The binder covered a mostly helical surface of a globin domain-containing protein from Chironomini midges, where aromatic side chains lie among acidic, basic and amide groups. All structures and binding effects described here were computed rather than measured, and the predictions may be mistaken.

Target sequence: MVKTPPFKELTEEQAKLVQTDWDYIKTQANEILYNFFEKFPGNQKQFKAFIGKDLDDIKDTPEFADHAEKIATLFGQVIENLAKDSTKIKELINDMGLRHKDRGISKFAFLEFREAFMDFLRFNVGGSLDGMQAWTDALDSIYHVIFNNLDGTPVH

Starting binder, a 65-residue minibinder: MSRERRIRRILFPIISRGPRKNQRKLEEAFEAEGLGEEFAEYADELEELDASEALELISEILDRV

Predicted starting complex, target first:
Amino acid sequence: MVKTPPFKELTEEQAKLVQTDWDYIKTQANEILYNFFEKFPGNQKQFKAFIGKDLDDIKDTPEFADHAEKIATLFGQVIENLAKDSTKIKELINDMGLRHKDRGISKFAFLEFREAFMDFLRFNVGGSLDGMQAWTDALDSIYHVIFNNLDGTPVH
Amino acid sequence: MSRERRIRRILFPIISRGPRKNQRKLEEAFEAEGLGEEFAEYADELEELDASEALELISEILDRV
């Protein structure tokens, strides 16, 4: 059983660090998604539009960009509400988690995405120890909500 | 956007997709940014690394320049 730390609100200072980094990387959604599929190819099968296709053939298609932008839009909405509106964060993630539960997408797939995202983040922003801790705290809380939704126990 | 952050954006896909098989592209990218001597200093070590290890080493190199 995959377990996560309990939901923890960020301080305003932590939220600002995460938001500053996000503003820098949010325009690179396609590269984030590409890196995820390259690092963990098994996850490409979860997408009807991409299953059975060469990653390099799809990476420049509108369908690929649309999916990458959906991920970035959700992340951006969550990040905007850090240290501001935890109820909104939980609502956004609960809605997403229910959609993924019905598709059979596992906690392990979400952990693989987190690993690929953290590789991208560390390389592209570097970050202070405080900045990386803020990202870890944010992702722990986000993933707590995601995993509770997959278990059928939504967080409120 | 700073020069360093543009360099990182250029390098990330080359490194993440396999630094060993893309060594020439990686060298060319470093040279294009005026970092050819930095690349040459670490080239032999980079040949031994997987993508995750190379991301770490190259991030350290870029932090020093």

In the starting model, the binder's helix 1 ran across the target from Tyr24, past Phe123, to Glu31 and Tyr34, while its helix 4 met target Phe123 and Lys39. Each step made one edit to the parent sequence, the best binder up to that point.

## Step 1: Arg17 to Gln

Arg17, in binder helix 1, formed a salt bridge with target Glu31 and rested against Tyr34. The predicted effect of changing it to Gln was negative, and the edit was dropped. The variant could not be placed reliably on the target, perhaps because the shorter, neutral Gln cannot form that salt bridge.

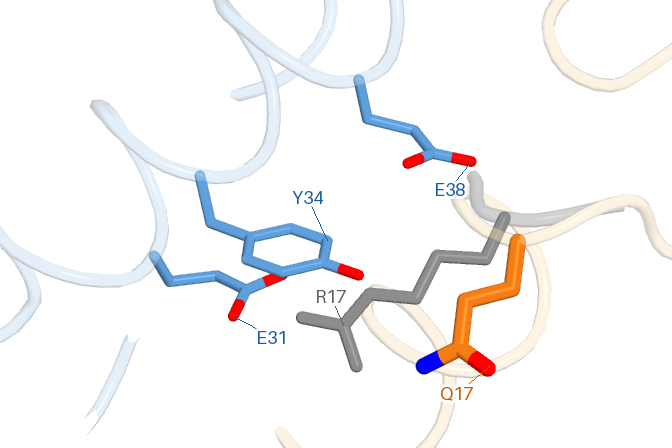
Arg17 to Gln overlaid on the parent pose, with the old side chain gray, the new one orange, and target Glu31, Tyr34 and Glu38 blue. Throughout, dashed lines are the polar contacts of just the one model drawn; the text goes by what most predictions agree on, which may be fewer bonds.

## Step 2: Phe12 to Trp

Phe12 of helix 1 lay against target Asn35, Phe120 and Phe123. Trp in its place was predicted to stabilize the complex and entered the parent sequence.

The larger ring kept those contacts, reached target Glu31 and Asp119, and hydrogen-bonded to Glu31, so broader coverage probably helped. Elsewhere, binder Arg5 gained packing and a backbone hydrogen bond at target Val125, while binder Ser52 lost its hydrogen bond to target Lys39.

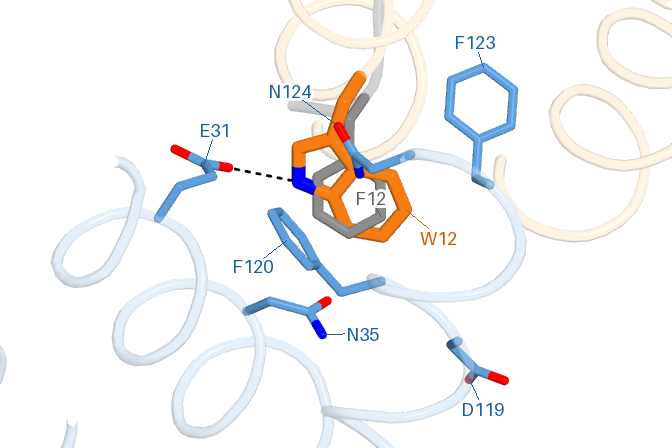
Phe12 to Trp, with target Glu31, Asn35, Asp119, Phe120 and Phe123.

## Step 3: Arg8 to His

Arg8 of helix 1 hydrogen-bonded to the backbone of target Phe123 and leaned on Phe123 and Asn124. His had a strongly negative predicted effect and was discarded. No dependable binding mode emerged; a short, mostly neutral ring may be unable to reach that backbone.

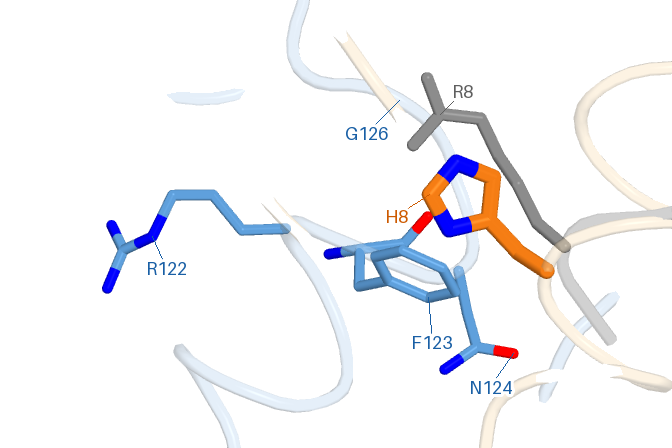
Arg8 to His overlaid on the parent pose, near target Phe123 and Asn124.

## Step 4: Leu55 to Glu

Leu55, in binder helix 4, touched target Phe123. Swapping it for Glu was predicted to destabilize the complex greatly, so Leu stayed. The binder's position became uncertain, plausibly because burying a carboxylate against a phenyl ring is costly.

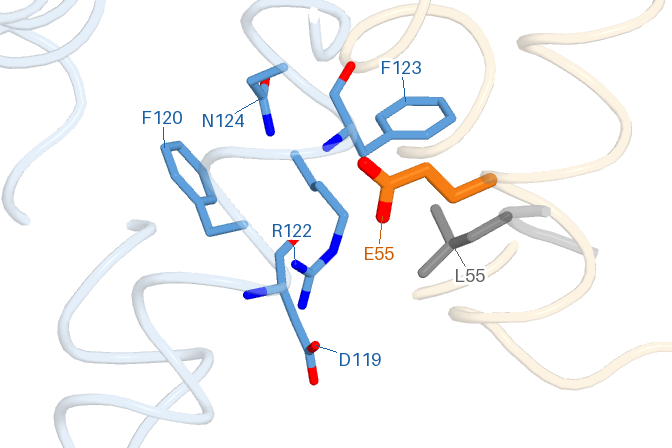
Leu55 to Glu overlaid on the parent pose, near target Asp119 and Phe123.

## Step 5: Arg8 to Ser

Small, polar Ser replaced the Arg that lay along target Phe123 and Asn124. The predicted effect was strongly negative, and Arg was kept. The model found no trustworthy arrangement, and Ser is probably too short to supply either the packing or the backbone hydrogen bond.

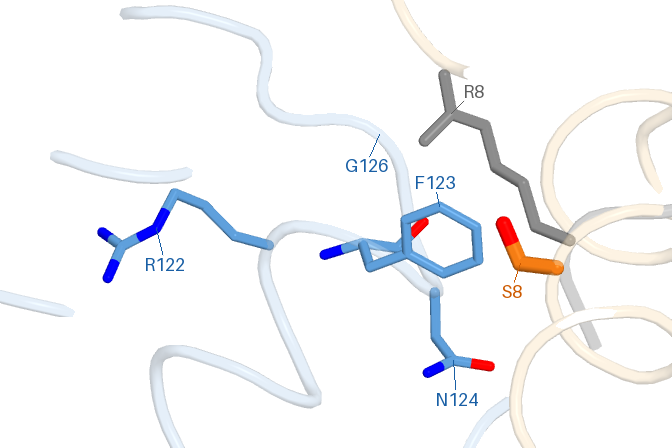
Arg8 to Ser overlaid on the parent pose, beside target Phe123 and Asn124.

## Step 6: Arg5 to Val

Early in helix 1, Arg5 formed a salt bridge with target Asp21, plus packing and backbone hydrogen bonds with Tyr24 and Val125. Val was predicted to destabilize the complex severely and was rejected. Its contacts could not be assigned with confidence. Lost charge and reach, along with Val's weaker preference for helices, could all have contributed.

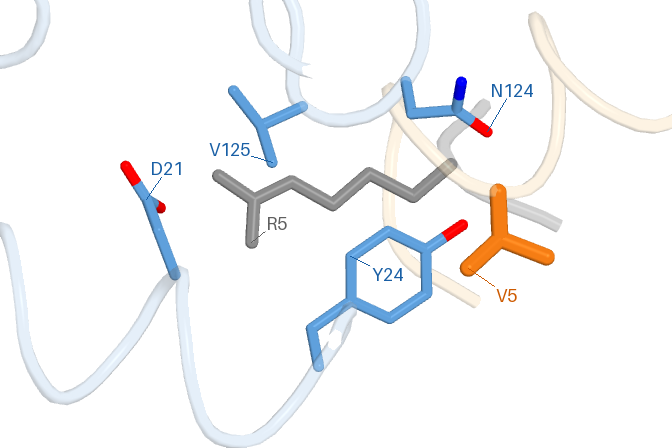
Arg5 to Val overlaid on the parent pose, with target Asp21, Tyr24 and Val125.

## Step 7: Leu11 to Lys

Leu11 of helix 1 sat against target Phe123. With Lys there, the predicted effect was strongly negative, and the parent sequence stood. The binder had no clear placement, which suggests that a charge is poorly tolerated in this nonpolar contact.

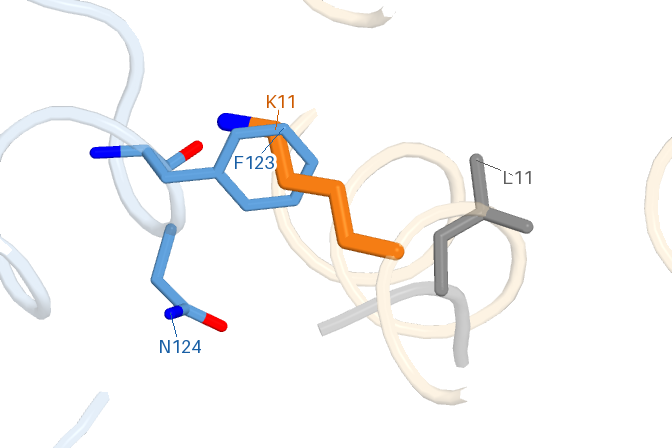
Leu11 to Lys overlaid on the parent pose, near target Phe123 and Asn124.

## Step 8: Arg8 to Phe

This edit put an aromatic ring where Arg8 met target Phe123 and Asn124. It was predicted to destabilize the complex greatly and was set aside. No reliable geometry resulted. Phe has no side-chain hydrogen-bond donor, so bulk alone seems insufficient here.

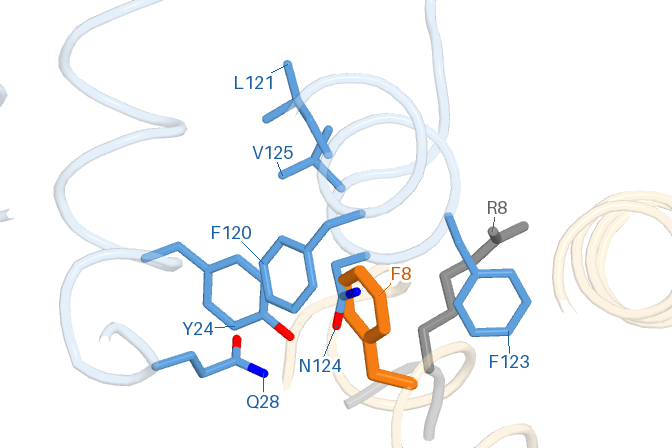
Arg8 to Phe overlaid on the parent pose, among target Tyr24, Gln28, Phe120, Phe123 and Asn124.

## Step 9: Trp12 to Lys

Binder Trp12 covered target Glu31, Asn35, Asp119, Phe120 and Phe123, with a hydrogen bond to Glu31. Lys had a large negative predicted effect, so Trp remained. The variant's binding mode was doubtful: despite the nearby acids, a flexible cation probably cannot replace a broad ring.

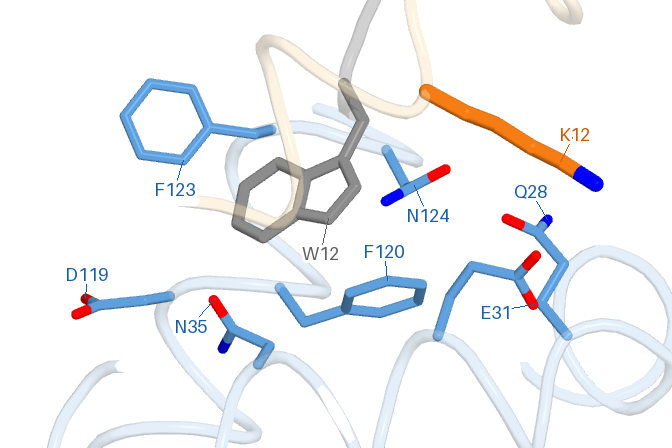
Trp12 to Lys, with target Glu31, Asp119, Phe120 and Phe123.

## Step 10: Arg8 to Lys

Lys preserved the positive charge of Arg8, which bonded to the backbone of target Phe123. The predicted effect was strongly negative, and the edit was dropped. As with His, Ser and Phe, the binder could not be positioned confidently, suggesting that the site needs Arg's reach and flat guanidinium group.

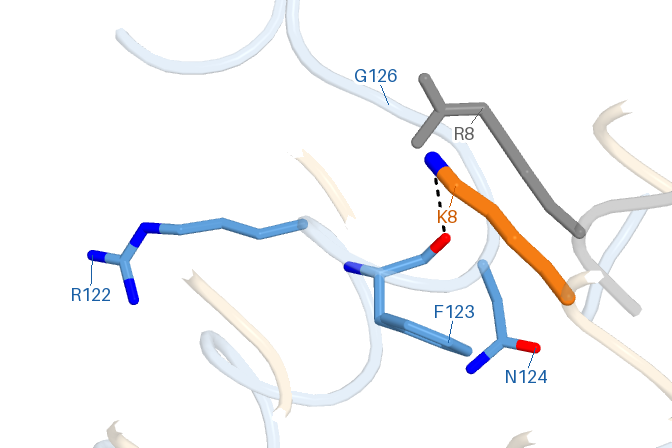
Arg8 to Lys, beside target Arg122, Phe123 and Asn124.

## Step 11: Ala51 to Lys

Ala51 of helix 4 had no consistent contact with the target. Lengthening it to Lys was predicted to stabilize the complex, and the edit was carried forward with Trp12.

Lys51 formed a salt bridge with target Glu38 and a hydrogen bond to Asn35, while binder Arg17 gained contact with target Lys59. The benefit likely came from engaging polar partners beyond Ala's reach.

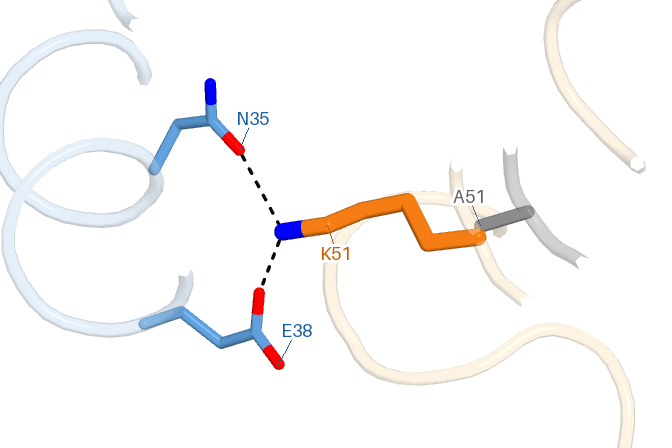
Ala51 to Lys, with target Asn35 and Glu38.

## Step 12: Arg9 to Asn

Arg9 of helix 1 lay over target Tyr24 and Gln28, hydrogen-bonding to Gln28 and the Tyr24 backbone. Asn was predicted to destabilize the complex greatly and was not adopted.

Asn9 still hydrogen-bonded to target Gln28 but gave up the packing and the link to Tyr24, the probable cost of a shorter side chain. Binder Trp12 also lost its hydrogen bond to target Glu31.

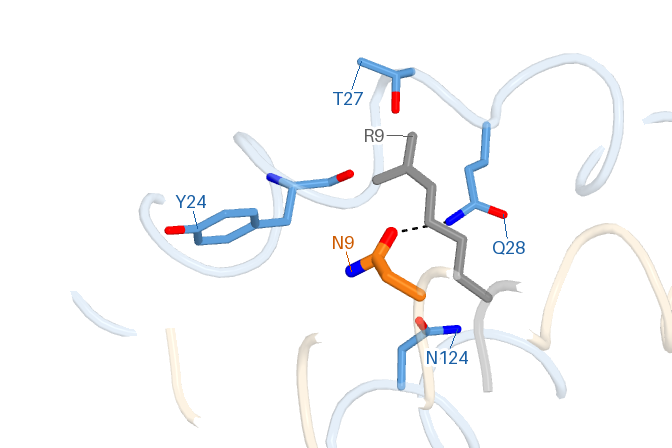
Arg9 to Asn, near target Tyr24, Thr27 and Gln28.

## Step 13: Ser16 to Thr

Ser16 of helix 1 only grazed target Tyr34, Asn35 and Glu38. The predicted effect of Thr was positive, and it joined the parent sequence.

Thr16 brushed the same residues and target Glu31, while binder Trp12 lost its hydrogen bond to Glu31, which was therefore apparently dispensable. These contacts do not explain the gain.

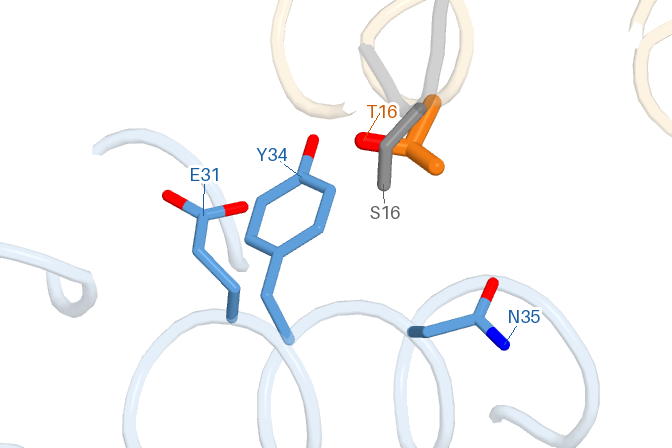
Ser16 to Thr, with target Glu31, Tyr34 and Asn35.

## Step 14: Lys51 to Leu

Binder Lys51 paired with target Glu38 and Asn35. Exchanging it for Leu had a strongly negative predicted effect, so Lys was retained. The model settled on no convincing complex, presumably in part because Leu offers these polar partners neither charge nor hydrogen bonds.

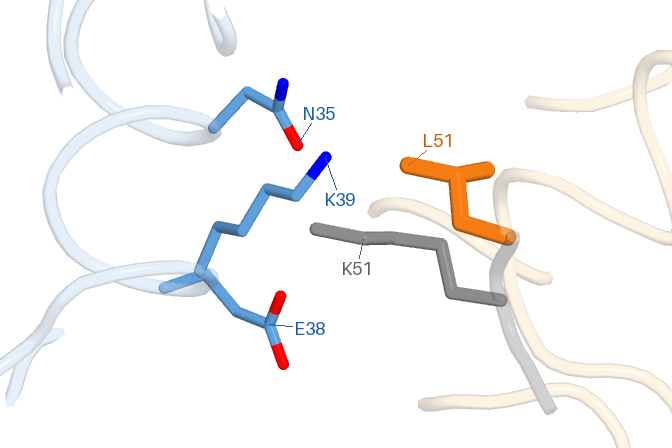
Lys51 to Leu overlaid on the parent pose, near target Asn35, Glu38 and Lys39.

## Step 15: Leu11 to Gln

Neutral, polar Gln replaced Leu11 at its contact with target Phe123. The edit was predicted to destabilize the complex severely and was discarded. The docking was uncertain, as with Lys, implying that polarity or the loss of Leu's shape is harmful even without a charge.

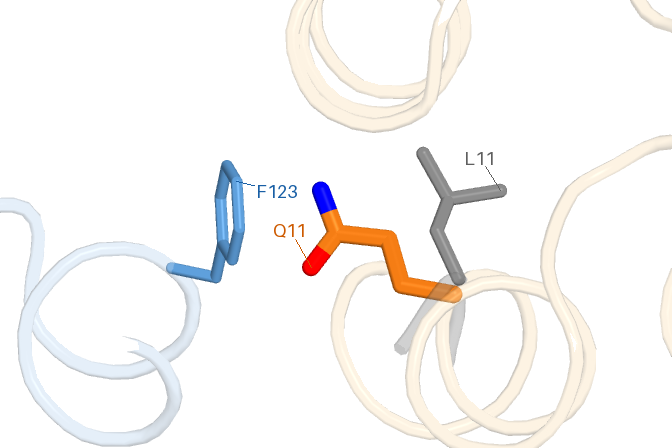
Leu11 to Gln, beside target Phe123.

## Step 16: Arg17 to Met

Binder Arg17 now touched target Tyr34 and Lys59 as well as bridging to Glu31. For Met, the predicted effect was strongly negative, and Arg stayed. No secure placement was found. Met and Gln both lack a positive charge, pointing to the salt bridge as the likely requirement.

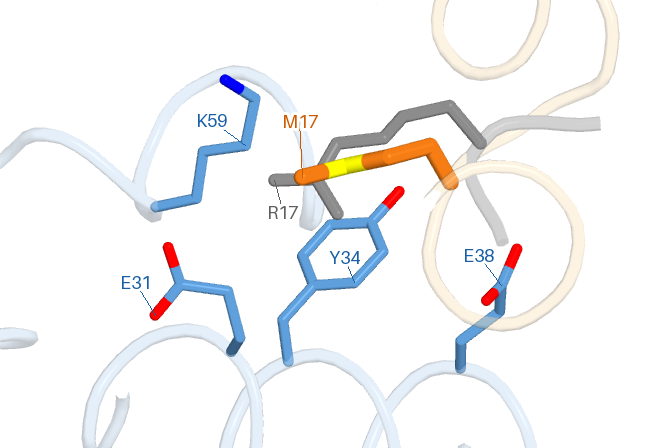
Arg17 to Met, with target Glu31, Tyr34, Glu38 and Lys59.

## Step 17: Trp12 to Phe

Trp12, spanning target Glu31, Asn35, Asp119, Phe120 and Phe123, was returned to the original Phe. The reversal was predicted to destabilize the complex greatly and was not kept.

Phe12 picked up target Asn124 but lost Glu31 and Asp119, although binder Pro13 now touched Glu31. Since Trp's hydrogen bond was already absent, its advantage probably lay in its larger surface.

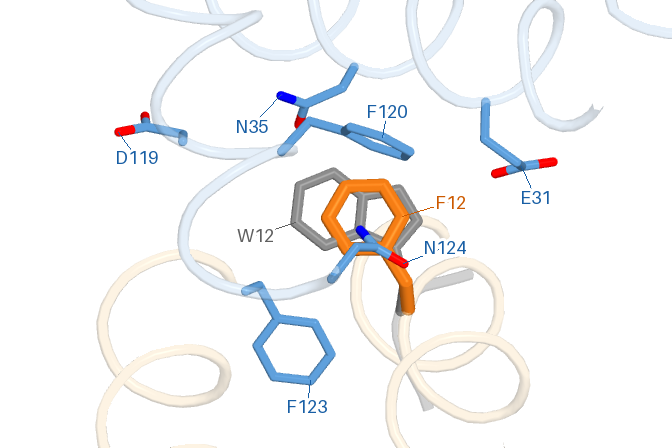
Trp12 to Phe, among target Glu31, Asn35, Asp119, Phe120, Phe123 and Asn124.

## Step 18: Trp12 to Tyr

Tyr replaced Trp12 in the same patch between target Glu31 and Phe123. Its predicted effect was strongly negative, leaving the parent sequence unchanged. The variant had no well-defined fit, and a single ring with a hydroxyl apparently could not reproduce the indole's shape.

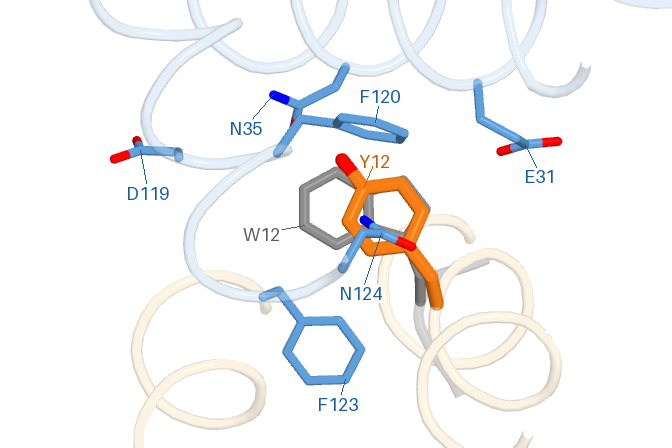
Trp12 to Tyr, with target Glu31, Asn35, Asp119, Phe120 and Phe123.

## What the predictions favored

The best design came from step 13 and combined Phe12 to Trp, Ala51 to Lys and Ser16 to Thr. Their joint predicted effect was strongly positive relative to the start, and the interface was modelled with confidence.

Final binder: MSRERRIRRILWPIITRGPRKNQRKLEEAFEAEGLGEEFAEYADELEELDKSEALELISEILDRV

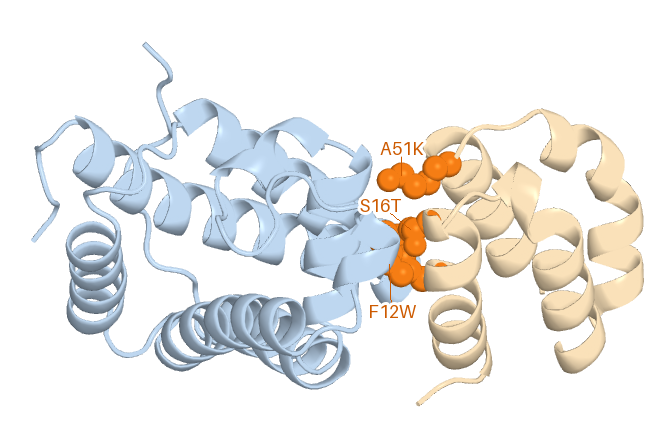
The final complex, with the target pale blue, the binder pale orange and the side chains changed from the start as orange spheres.

The predictions favored a largely nonpolar cluster around target Phe123, with Trp at binder position 12 and Leu at 11 and 55. Binder Ile15, Ile58 and Ser59 also touched that residue but were never varied.

Around this center, they favored long, positively charged binder side chains: Arg5 for target Asp21, Arg17 for Glu31 and Lys51 for Glu38. Binder Arg8 bonded to the backbone of target Phe123, and in the final model binder Arg9 bonded to target Thr27 and Gln28. Thr was preferred to Ser at binder position 16, for no evident reason.

The binder edits to avoid, by these predictions, were polar or charged residues at 11 and 55, smaller side chains at 12, and shorter, neutral ones at 5, 9, 17 and 51. At position 8, no tested substitute could stand in for Arg, even Lys with the same charge.